Client: How does an antibody grip a site where greasy helix side chains lie beside a mix of acidic and basic ones? The target is a bacterial anti-sigma factor antagonist: MSKFKIIQISQQNDVAILTLQERRIYMNKSEQLREELTHFLHRGDKKIVVDLSKVNVMNSAGLGALIALQNEVDKRKGQLIIAGLQPLMQEIFDRMRLEQLFKIEKDVPAALRALQA
The starting antibody Fv is: VH: QVQLVQSGAEVKKPGASVKVSCKASGYTFTSHRMHWVRQAPGQGLEWMGETSTYTGIPTYNEKFKGKATMTRDTSTSTAYMELSSLRSEDTAVYYCTILIFSADLYGYWGQGTLVTVSS VL: DIVMTQTPLSLSVTPGQPASISCRSSQSLLNEFGYNLLEWYLQKPGQSPKLLIYKASNRASGVPDRFSGSGSGTGFTLKISRVEAEDVGVYYCFQQLQLPATFGGGTKLEIK

Predicted structure:
């Protein structure tokens, strides 16, 4: 099997789409997410959509992994968009003020349109 | 481009209500919270509350609970703030704002709506 | 509530000279991810406020590099390396780590 168990990577044009397959990201799943995102960064993609449409909840370590990804993408002068926040995830992002860090779109099609502009 | 356009100035008598609108354009309306900020004449800025444009759930500064009602309409990309039981001390400029729009690391503010309460 | 205290209340600066504005919060503004939820805004006469600095030290888009922010925890500083005529207005610090979100009382900058 591939070395990506939590994320599924797909491509549309020059945009990498990372779909998180787990409904709940906590404990060892948070640690594994960080490892997989670190490995993904070796590809060098500059336009990235993180699809969270299947994720119901994520702990602080999982959020930290996404923040680390954003920081690395920023260093490369790339773009990262979070797409598909479920209501509980939207509430978590609101409470943590993560909108100051992430560009957020309703869904993947909206994120892809935003990257084309 | 991102733009927040507020409804025009209002003159009201004590006891009346006013509903201020804030029409958003140039971005996905549900991607950012809408905040409301008040500025009384000659005074500083005061945060009144925020609304999640995605869920519609508001969070108020306790000072304005019962005075302000914040709503939104996703079909028109418009946020609203209604002020009830107006008094003279409610005379102020009211701003809607996306304090930080993360996509371009810029803040967007409406032009402000002056509400004057006088007898 | 987190109280935001700005000093000075006003300052008058000769064009080309530096300016420094302080903001102190009654509680730490550092969040659990290691960044400070401290913003600086400028309201020019007759205009809506505009974002200058977010996360204590990051310039917003389009903000000239003569503006810089620093500080952590409870103490923050906005510096203007060389004041220009268009910098006139009222500067506000702002936090939204804890609700209610709060502004500082403002610092009026004038040209001498």
């Amino acid at each position: 099997m591939s070395k990506f168990k939590i994320i599924q990577i797909s491509q549309q044009n020059d945009v990498a789409i990372l779909t998180l397959q787990e409904r709940r990201i906590y404990m060892n799943k948070s640690e594994q997410l960080r490892e997989e995102l670190t490995h993904f960064l070796h590809r060098g993609d500059k336009k990235i959509v993180v699809d969270l449409s299947k994720v119901n909840v994520m702990n602080s370590a999982g959020l930290g992994a996404l923040i680390a990804l954003q920081n690395e993408v920023d260093k490369r002068k790339g773009q990262l968009i979070i797409a598909g926040l479920q209501p509980l995830m939207q509430e978590i992002f609101d409470r943590m003020r993560l909108e100051q860090l992430f560009k957020i779109e309703k869904d993947v099609p909206a994120a892809l349109r935003a990257l084309q502009a | 481009q991102v733009q927040l356009v507020q409804s025009g100035a209002e003159v009201k008598k004590p006891g009346a209500s006013v509903k201020v609108s804030c029409k958003a354009s140039g971005y996905t309306f549900t991607s950012h919270r809408m905040h409301w900020v008040r500025q009384a004449p000659g005074q500083g800025l005061e945060w009144m509350g925020e609304t999640s444009t995605y869920t519609g759930i508001p969070t108020y500064n306790e000072k304005f609970k019962g005075k302000a009602t914040m709503t939104r309409d996703t079909s028109t990309s418009t946020a609203y703030m209604e002020l009830s039981s107006l008094r003279s001390e409610d005379t102020a400029v009211y701003y809607c704002t996306i304090l930080i729009f993360s996509a371009d690391l810029y803040g967007y503010w409406g032009q402000g709506t002056l509400v004057t309460v006088s007898s | 509530d987190i109280v935001m205290t700005q000093t000075p209340l006003s300052l008058s600066v000769t064009p080309g000279q530096p300016a420094s504005i302080s903001c102190r919060s009654s509680q730490s503004l550092l969040n659990e991810f290691g960044y400070n939820l401290l913003e600086w805004y400028l309201q020019k006469p007759g205009q809506s406020p505009k974002l200058l600095i977010y996360k204590a030290s990051n310039r917003a888009s389009g903000v000239p590099d003569r503006f810089s922010g620093s500080g952590s925890g409870t103490g923050f500083t906005l510096k203007i390396s060389r004041v220009e005529a268009e910098d006139v207005g009222v500067y506000y610090c702002f936090q939204q780590l804890q609700l209610p979100a709060t502004f500082g009382g403002g610092t009026k900058l004038e040209i001498k």

Consultant: It has to cover the nonpolar surface while finding partners for the charges it buries. Every structure here, and every rise or fall in binding, is computed, with no measurement to confirm it. H: and L: mark the heavy and light chains, each numbered sequentially, and unprefixed residues are the target's.

At the start, L:Phe33 in CDR-L1 lies on a helical patch of Ser60, Leu63, Ile67, Met96 and Leu98. H:Arg33 forms salt bridges with Asp94 and Glu99, and H:Glu50 with Arg97. CDR-H1 and CDR-H3 hydrogen-bond to the loop running from Phe102 to Glu105.

Client: What does H:A103P + L:F33W do?

Consultant: It scores level with the start, which stays the best design so far. The tryptophan reaches Leu101 but leaves Ser60 and Leu63, while the CDR-H3 proline meets Asp74 where alanine touched Lys103. The pose shifts and two hydrogen bonds to the target's backbone go, so the changes may cancel out.

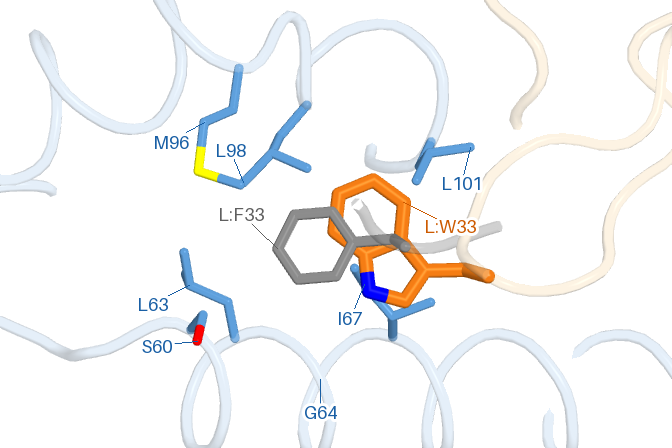
L:F33W beside Ile67, Met96, Leu98 and Leu101, with the old side chain gray, the new one orange and the target's residues blue. In every panel, a dashed line is a polar contact in that particular model; the description keeps to bonds found in a majority of the models.

Client: And H:F101P + H:A103P?

Consultant: That is a large predicted loss. H:Phe101 had no steady contact and H:Ala103 touched Lys103, but the variant has no reliable placement to compare. Two prolines may constrain this CDR-H3 awkwardly, though that is conjecture.

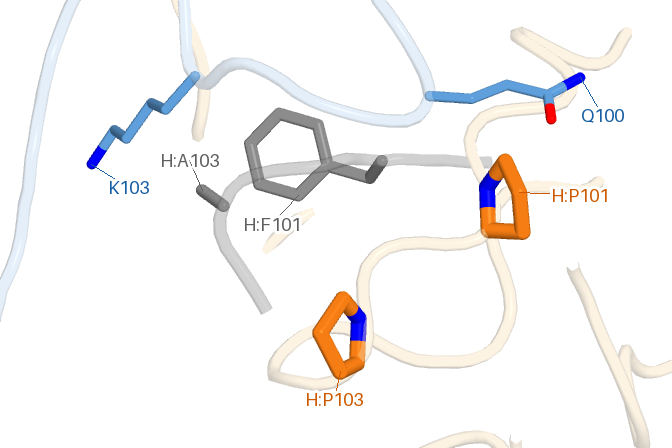
H:F101P + H:A103P near Gln100 and Lys103, with the variant laid onto the earlier pose.

Client: How about L:F33Y + L:Q96E?

Consultant: It scores below the start, also without a trustworthy pose. It adds a hydroxyl to the ring on the nonpolar patch and a charge to the CDR-L3 glutamine that hydrogen-bonded to Arg97. Either could be responsible.

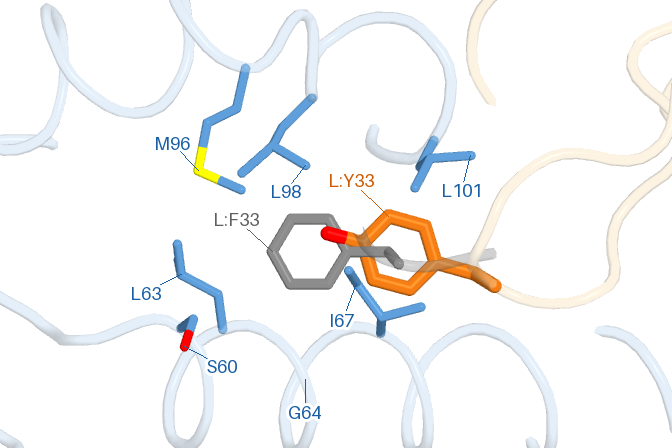
L:F33Y at the patch around Leu63, Ile67, Met96 and Leu98.

Client: What comes of H:T28Y + H:S102G?

Consultant: No real change is predicted, so neither is kept. In a shifted pose, H:Tyr28 trades threonine's hydrogen bond to Glu105 for one to Gln90 and lies against Glu105 and Lys106. The glycine gives up serine's bond to the Phe102 backbone, perhaps offsetting that.

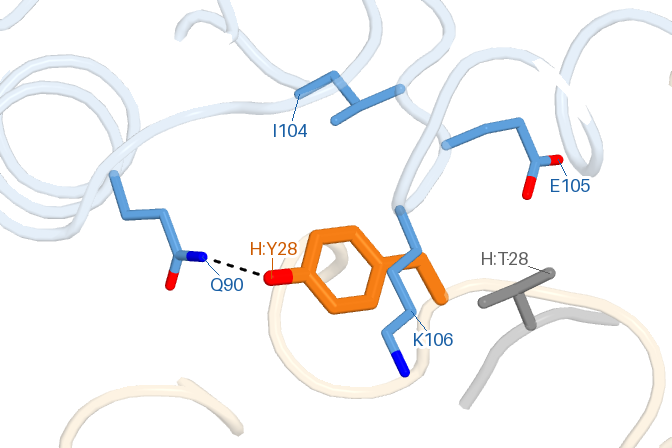
H:T28Y with Gln90, Ile104, Glu105 and Lys106.

Client: And H:T28Y + H:H32Y + H:F101P?

Consultant: A predicted gain, making this the best design so far. The pose moves, and H:Tyr28 bonds to Gln90 while covering Ile104, Glu105 and Lys106. H:Tyr32, replacing a histidine with no steady contact, rests on Glu99 and hydrogen-bonds to the Ile104 backbone. H:Pro101 only grazes the target. Tyrosine plausibly suits this loop by offering both a flat face and a hydroxyl, but the three substitutions share the credit.

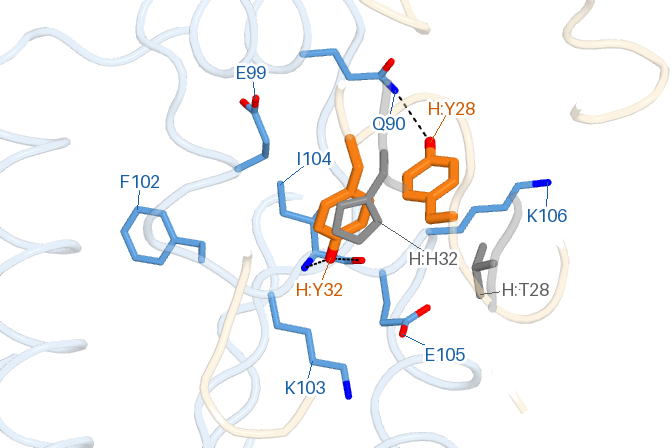
H:T28Y + H:H32Y among Gln90, Glu99 and the loop from Phe102 to Lys106.

Client: From there, what about H:S31G + L:F33W?

Consultant: It scores above the best design so far, and both carry forward. Tryptophan touches Ile67 and Leu101, just as phenylalanine does in this background. Glycine largely gives up serine's contact with Ile104, which H:Tyr32 now lies against. Removing the serine may make room for that ring, but the contacts do not settle the cause.

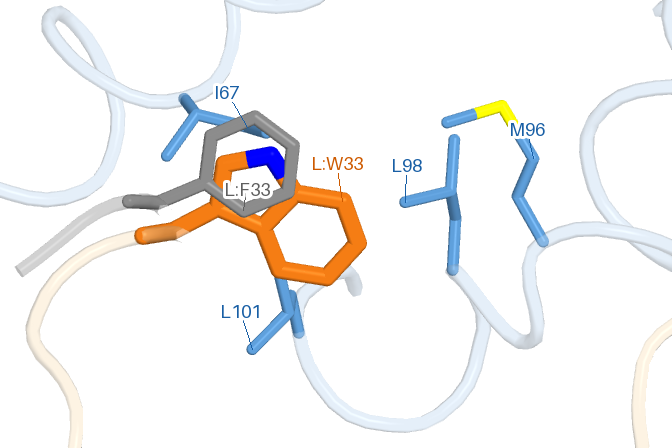
L:F33W with Ile67, Met96, Leu98 and Leu101.

Client: What happens with H:T30H + H:Y32L + L:N31D?

Consultant: The predicted loss is large. H:His30 and L:Asp31 merely brush Gln90 and Leu101, like the residues they replace. H:Leu32 still touches Glu99 but loses Ile104 and has no hydroxyl for its backbone, making it the likeliest cause.

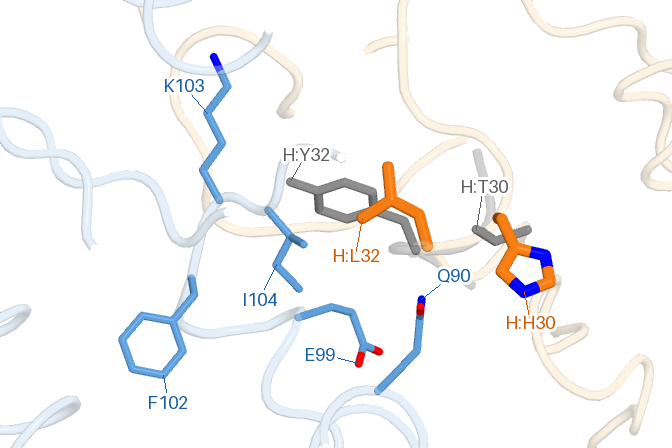
H:T30H + H:Y32L near Gln90, Glu99 and Ile104.

Client: And H:T53P + H:L105F?

Consultant: This pair brings a predicted gain and is retained. In CDR-H2, proline settles against Glu99, where threonine had no steady contact, and may also stiffen the loop. H:Phe105 loses leucine's contact with Lys103, so any benefit from it would be indirect. L:Trp33 picks up Met96, while H:Tyr28 lets go of Gln90.

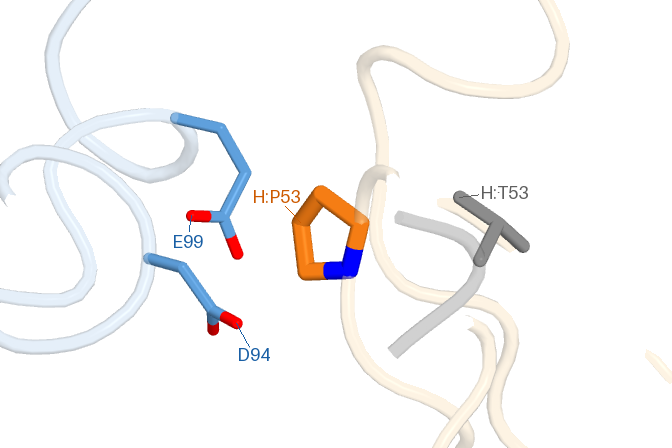
H:T53P beside Asp94 and Glu99.

Client: How does H:S102G + H:A103P fare?

Consultant: It scores above that design and takes its place. Glycine drops serine's contact with Lys103, and proline touches Gln79 as alanine did. The new feature is a hydrogen bond from L:Tyr35 to Asn71. CDR-H3 now has prolines at both H:101 and H:103, a pairing that fared badly earlier. The glycine between them may supply the needed flexibility, although the rest of the binder has changed too.

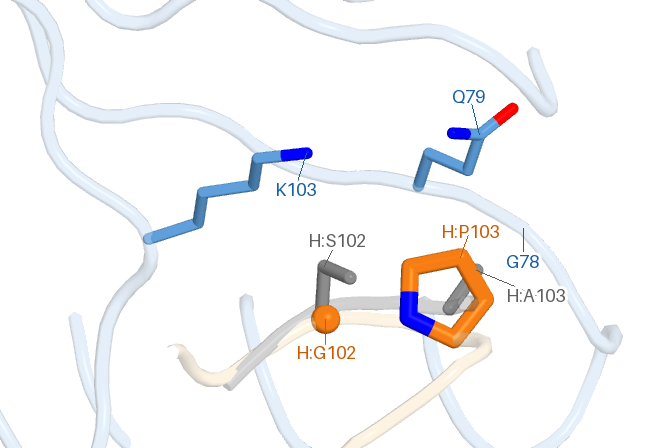
H:S102G + H:A103P near Gly78, Gln79 and Lys103.

Client: What about H:R33K + L:Y35V?

Consultant: It scores far below the best design so far. Lysine keeps all of arginine's listed contacts, including the salt bridges to Asp94 and Glu99. Valine keeps only Leu101, whereas tyrosine also reached Ile67 and Asn71. That points toward the missing ring, without clearing lysine.

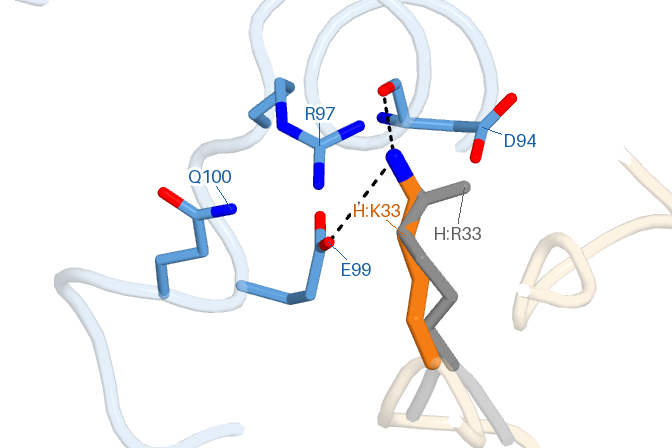
H:R33K among Asp94, Arg97, Glu99 and Gln100.

Client: And H:Y32W + H:P53G?

Consultant: A large loss is predicted. Tryptophan lies on Lys103, abandoning tyrosine's hold on Glu99 and the Ile104 backbone. Glycine loses proline's Glu99 contact, and H:Pro101 slips off Glu99 and Gln100. The packing around Glu99 appears to come apart.

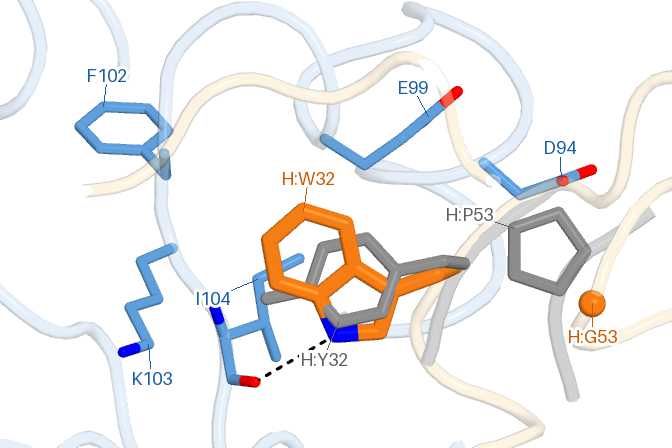
H:Y32W + H:P53G with Asp94, Glu99, Lys103 and Ile104.

Client: What does H:P103N + L:W33Y + L:Y35H give?

Consultant: It lands far below the best design so far in predicted binding. L:Trp33 had come to span Ser60, Leu63, Gly64, Ile67 and Met96, but tyrosine reaches only Ile67 and Leu101. L:His35 keeps the Asn71 hydrogen bond while losing the nonpolar contacts, and H:Asn103 hardly meets Gln79. More polar side chains seem to cover these helices poorly.

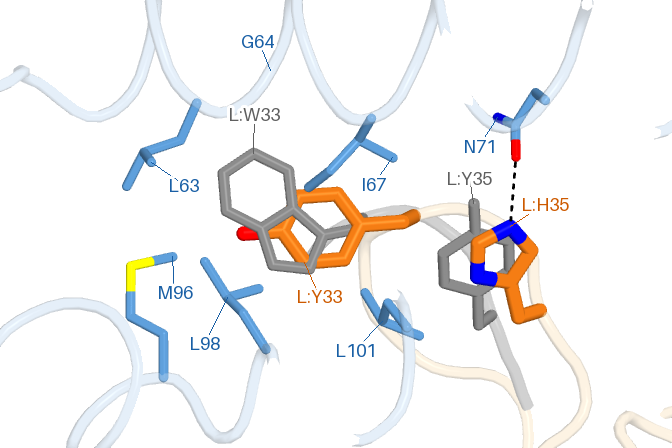
L:W33Y + L:Y35H near Leu63, Ile67, Asn71, Met96 and Leu101.

Client: And H:G31Y + L:W33Y?

Consultant: That is a predicted loss. H:Tyr31 reaches Ile104, Glu105 and Lys106, where glycine hardly touched, but H:Tyr28 loses the first two, suggesting the rings compete. L:Tyr33 keeps only Ile67. Every design with tyrosine there scores lower, perhaps because its hydroxyl suits the patch badly, though it never comes alone.

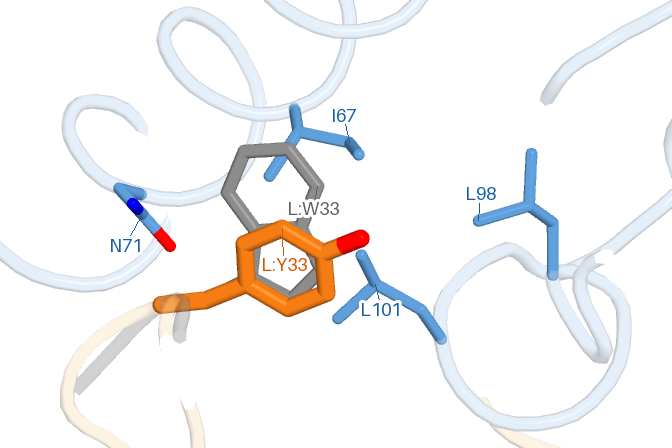
L:W33Y near Ile67, Asn71, Leu98 and Leu101, with the old binder laid onto the new pose.

Client: How about H:R33S + L:Y35L?

Consultant: The prediction is a steep loss. Serine hydrogen-bonds to Glu99 but cannot replace either salt bridge. Leucine, like valine before it, holds Leu101 and misses Ile67 and Asn71. Both the charge pairing and the helix coverage suffer, so the blame cannot be divided.

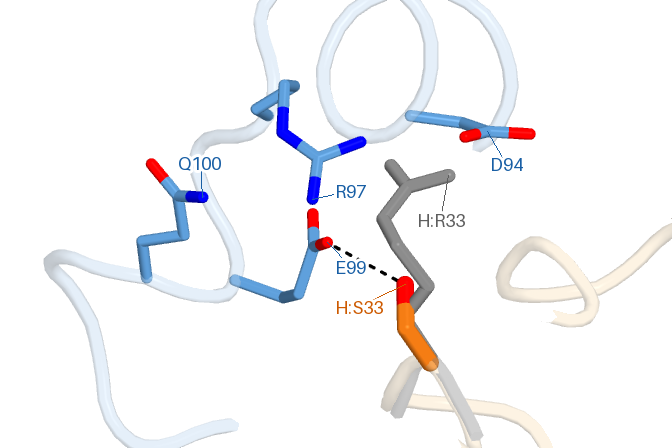
H:R33S with Asp94, Arg97, Glu99 and Gln100.

Client: And L:E32I + L:W33F + L:Y35F?

Consultant: It scores about the same, so the best design so far stands. Isoleucine rests against Met96, which glutamate only skimmed. L:Phe33 covers much the same patch as tryptophan, swapping Ser60 for Leu98. L:Phe35 keeps Ile67 and Leu101 without the Asn71 bond. Ring coverage therefore seems to matter more than that bond, unless the isoleucine is compensating.

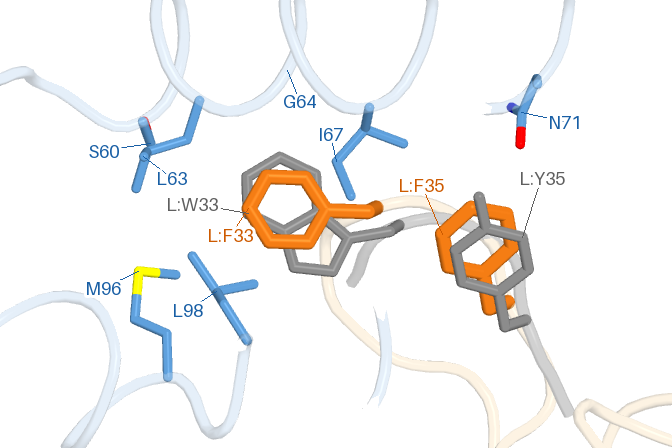
L:W33F + L:Y35F over Leu63, Ile67, Asn71, Met96 and Leu98.

Client: What about H:Y28L + H:Y32S + H:S52R?

Consultant: It scores far below the best design so far. H:Leu28 keeps Ile104 but loses Glu105 and Lys106, and H:Ser32 makes no steady contact. H:Arg52 lies against Asp94, which serine barely reached, yet forms no salt bridge. Losing both tyrosines probably outweighs that contact.

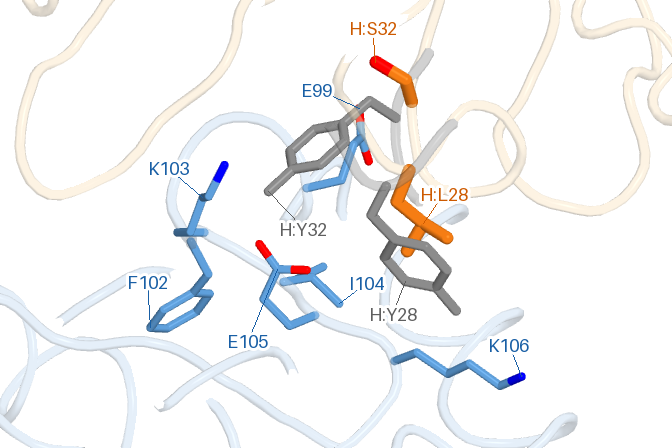
H:Y28L + H:Y32S beside Glu99 and the loop from Phe102 to Lys106.

Client: Which design comes out best overall?

Consultant: The one completed by H:S102G + H:A103P, which also carries H:T28Y + H:S31G + H:H32Y + H:T53P + H:F101P + H:L105F + L:F33W. It scores far above the start, with a confidently predicted interface. Its sequence is: VH: QVQLVQSGAEVKKPGASVKVSCKASGYYFTGYRMHWVRQAPGQGLEWMGETSPYTGIPTYNEKFKGKATMTRDTSTSTAYMELSSLRSEDTAVYYCTILIPGPDFYGYWGQGTLVTVSS VL: DIVMTQTPLSLSVTPGQPASISCRSSQSLLNEWGYNLLEWYLQKPGQSPKLLIYKASNRASGVPDRFSGSGSGTGFTLKISRVEAEDVGVYYCFQQLQLPATFGGGTKLEIK

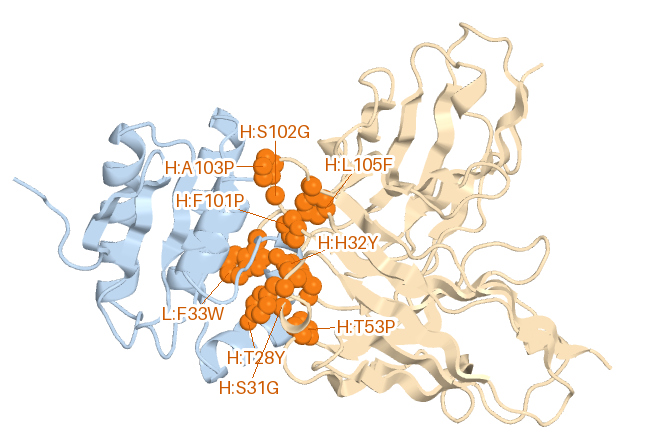
The whole final complex, with the target pale blue, the binder pale orange and side chains that differ from the start as orange spheres.

Client: So what does this target want from a binder?

Consultant: The predictions favor aromatic rings on the helical patch: tryptophan or phenylalanine at L:33, and tyrosine or phenylalanine at L:35 across Ile67 and Leu101. On the loop from Ile104 to Lys106, they favor H:Tyr28 for packing and H:Tyr32 for its backbone hydrogen bond, with a small residue at H:31. Between these areas, H:Arg33 pairs with Asp94 and Glu99, H:Glu50 with Arg97, and L:Gln96 hydrogen-bonds to Arg97 and Gln100. Prolines at H:53 and H:101 fit against Glu99, with glycine and proline following in CDR-H3.

They disfavor tyrosine at L:33, aliphatic residues or histidine at L:35, replacing H:Tyr32, removing the charge at H:33, and the two CDR-H3 prolines without the glycine between them. Since substitutions always come in groups here, each preference is an inference.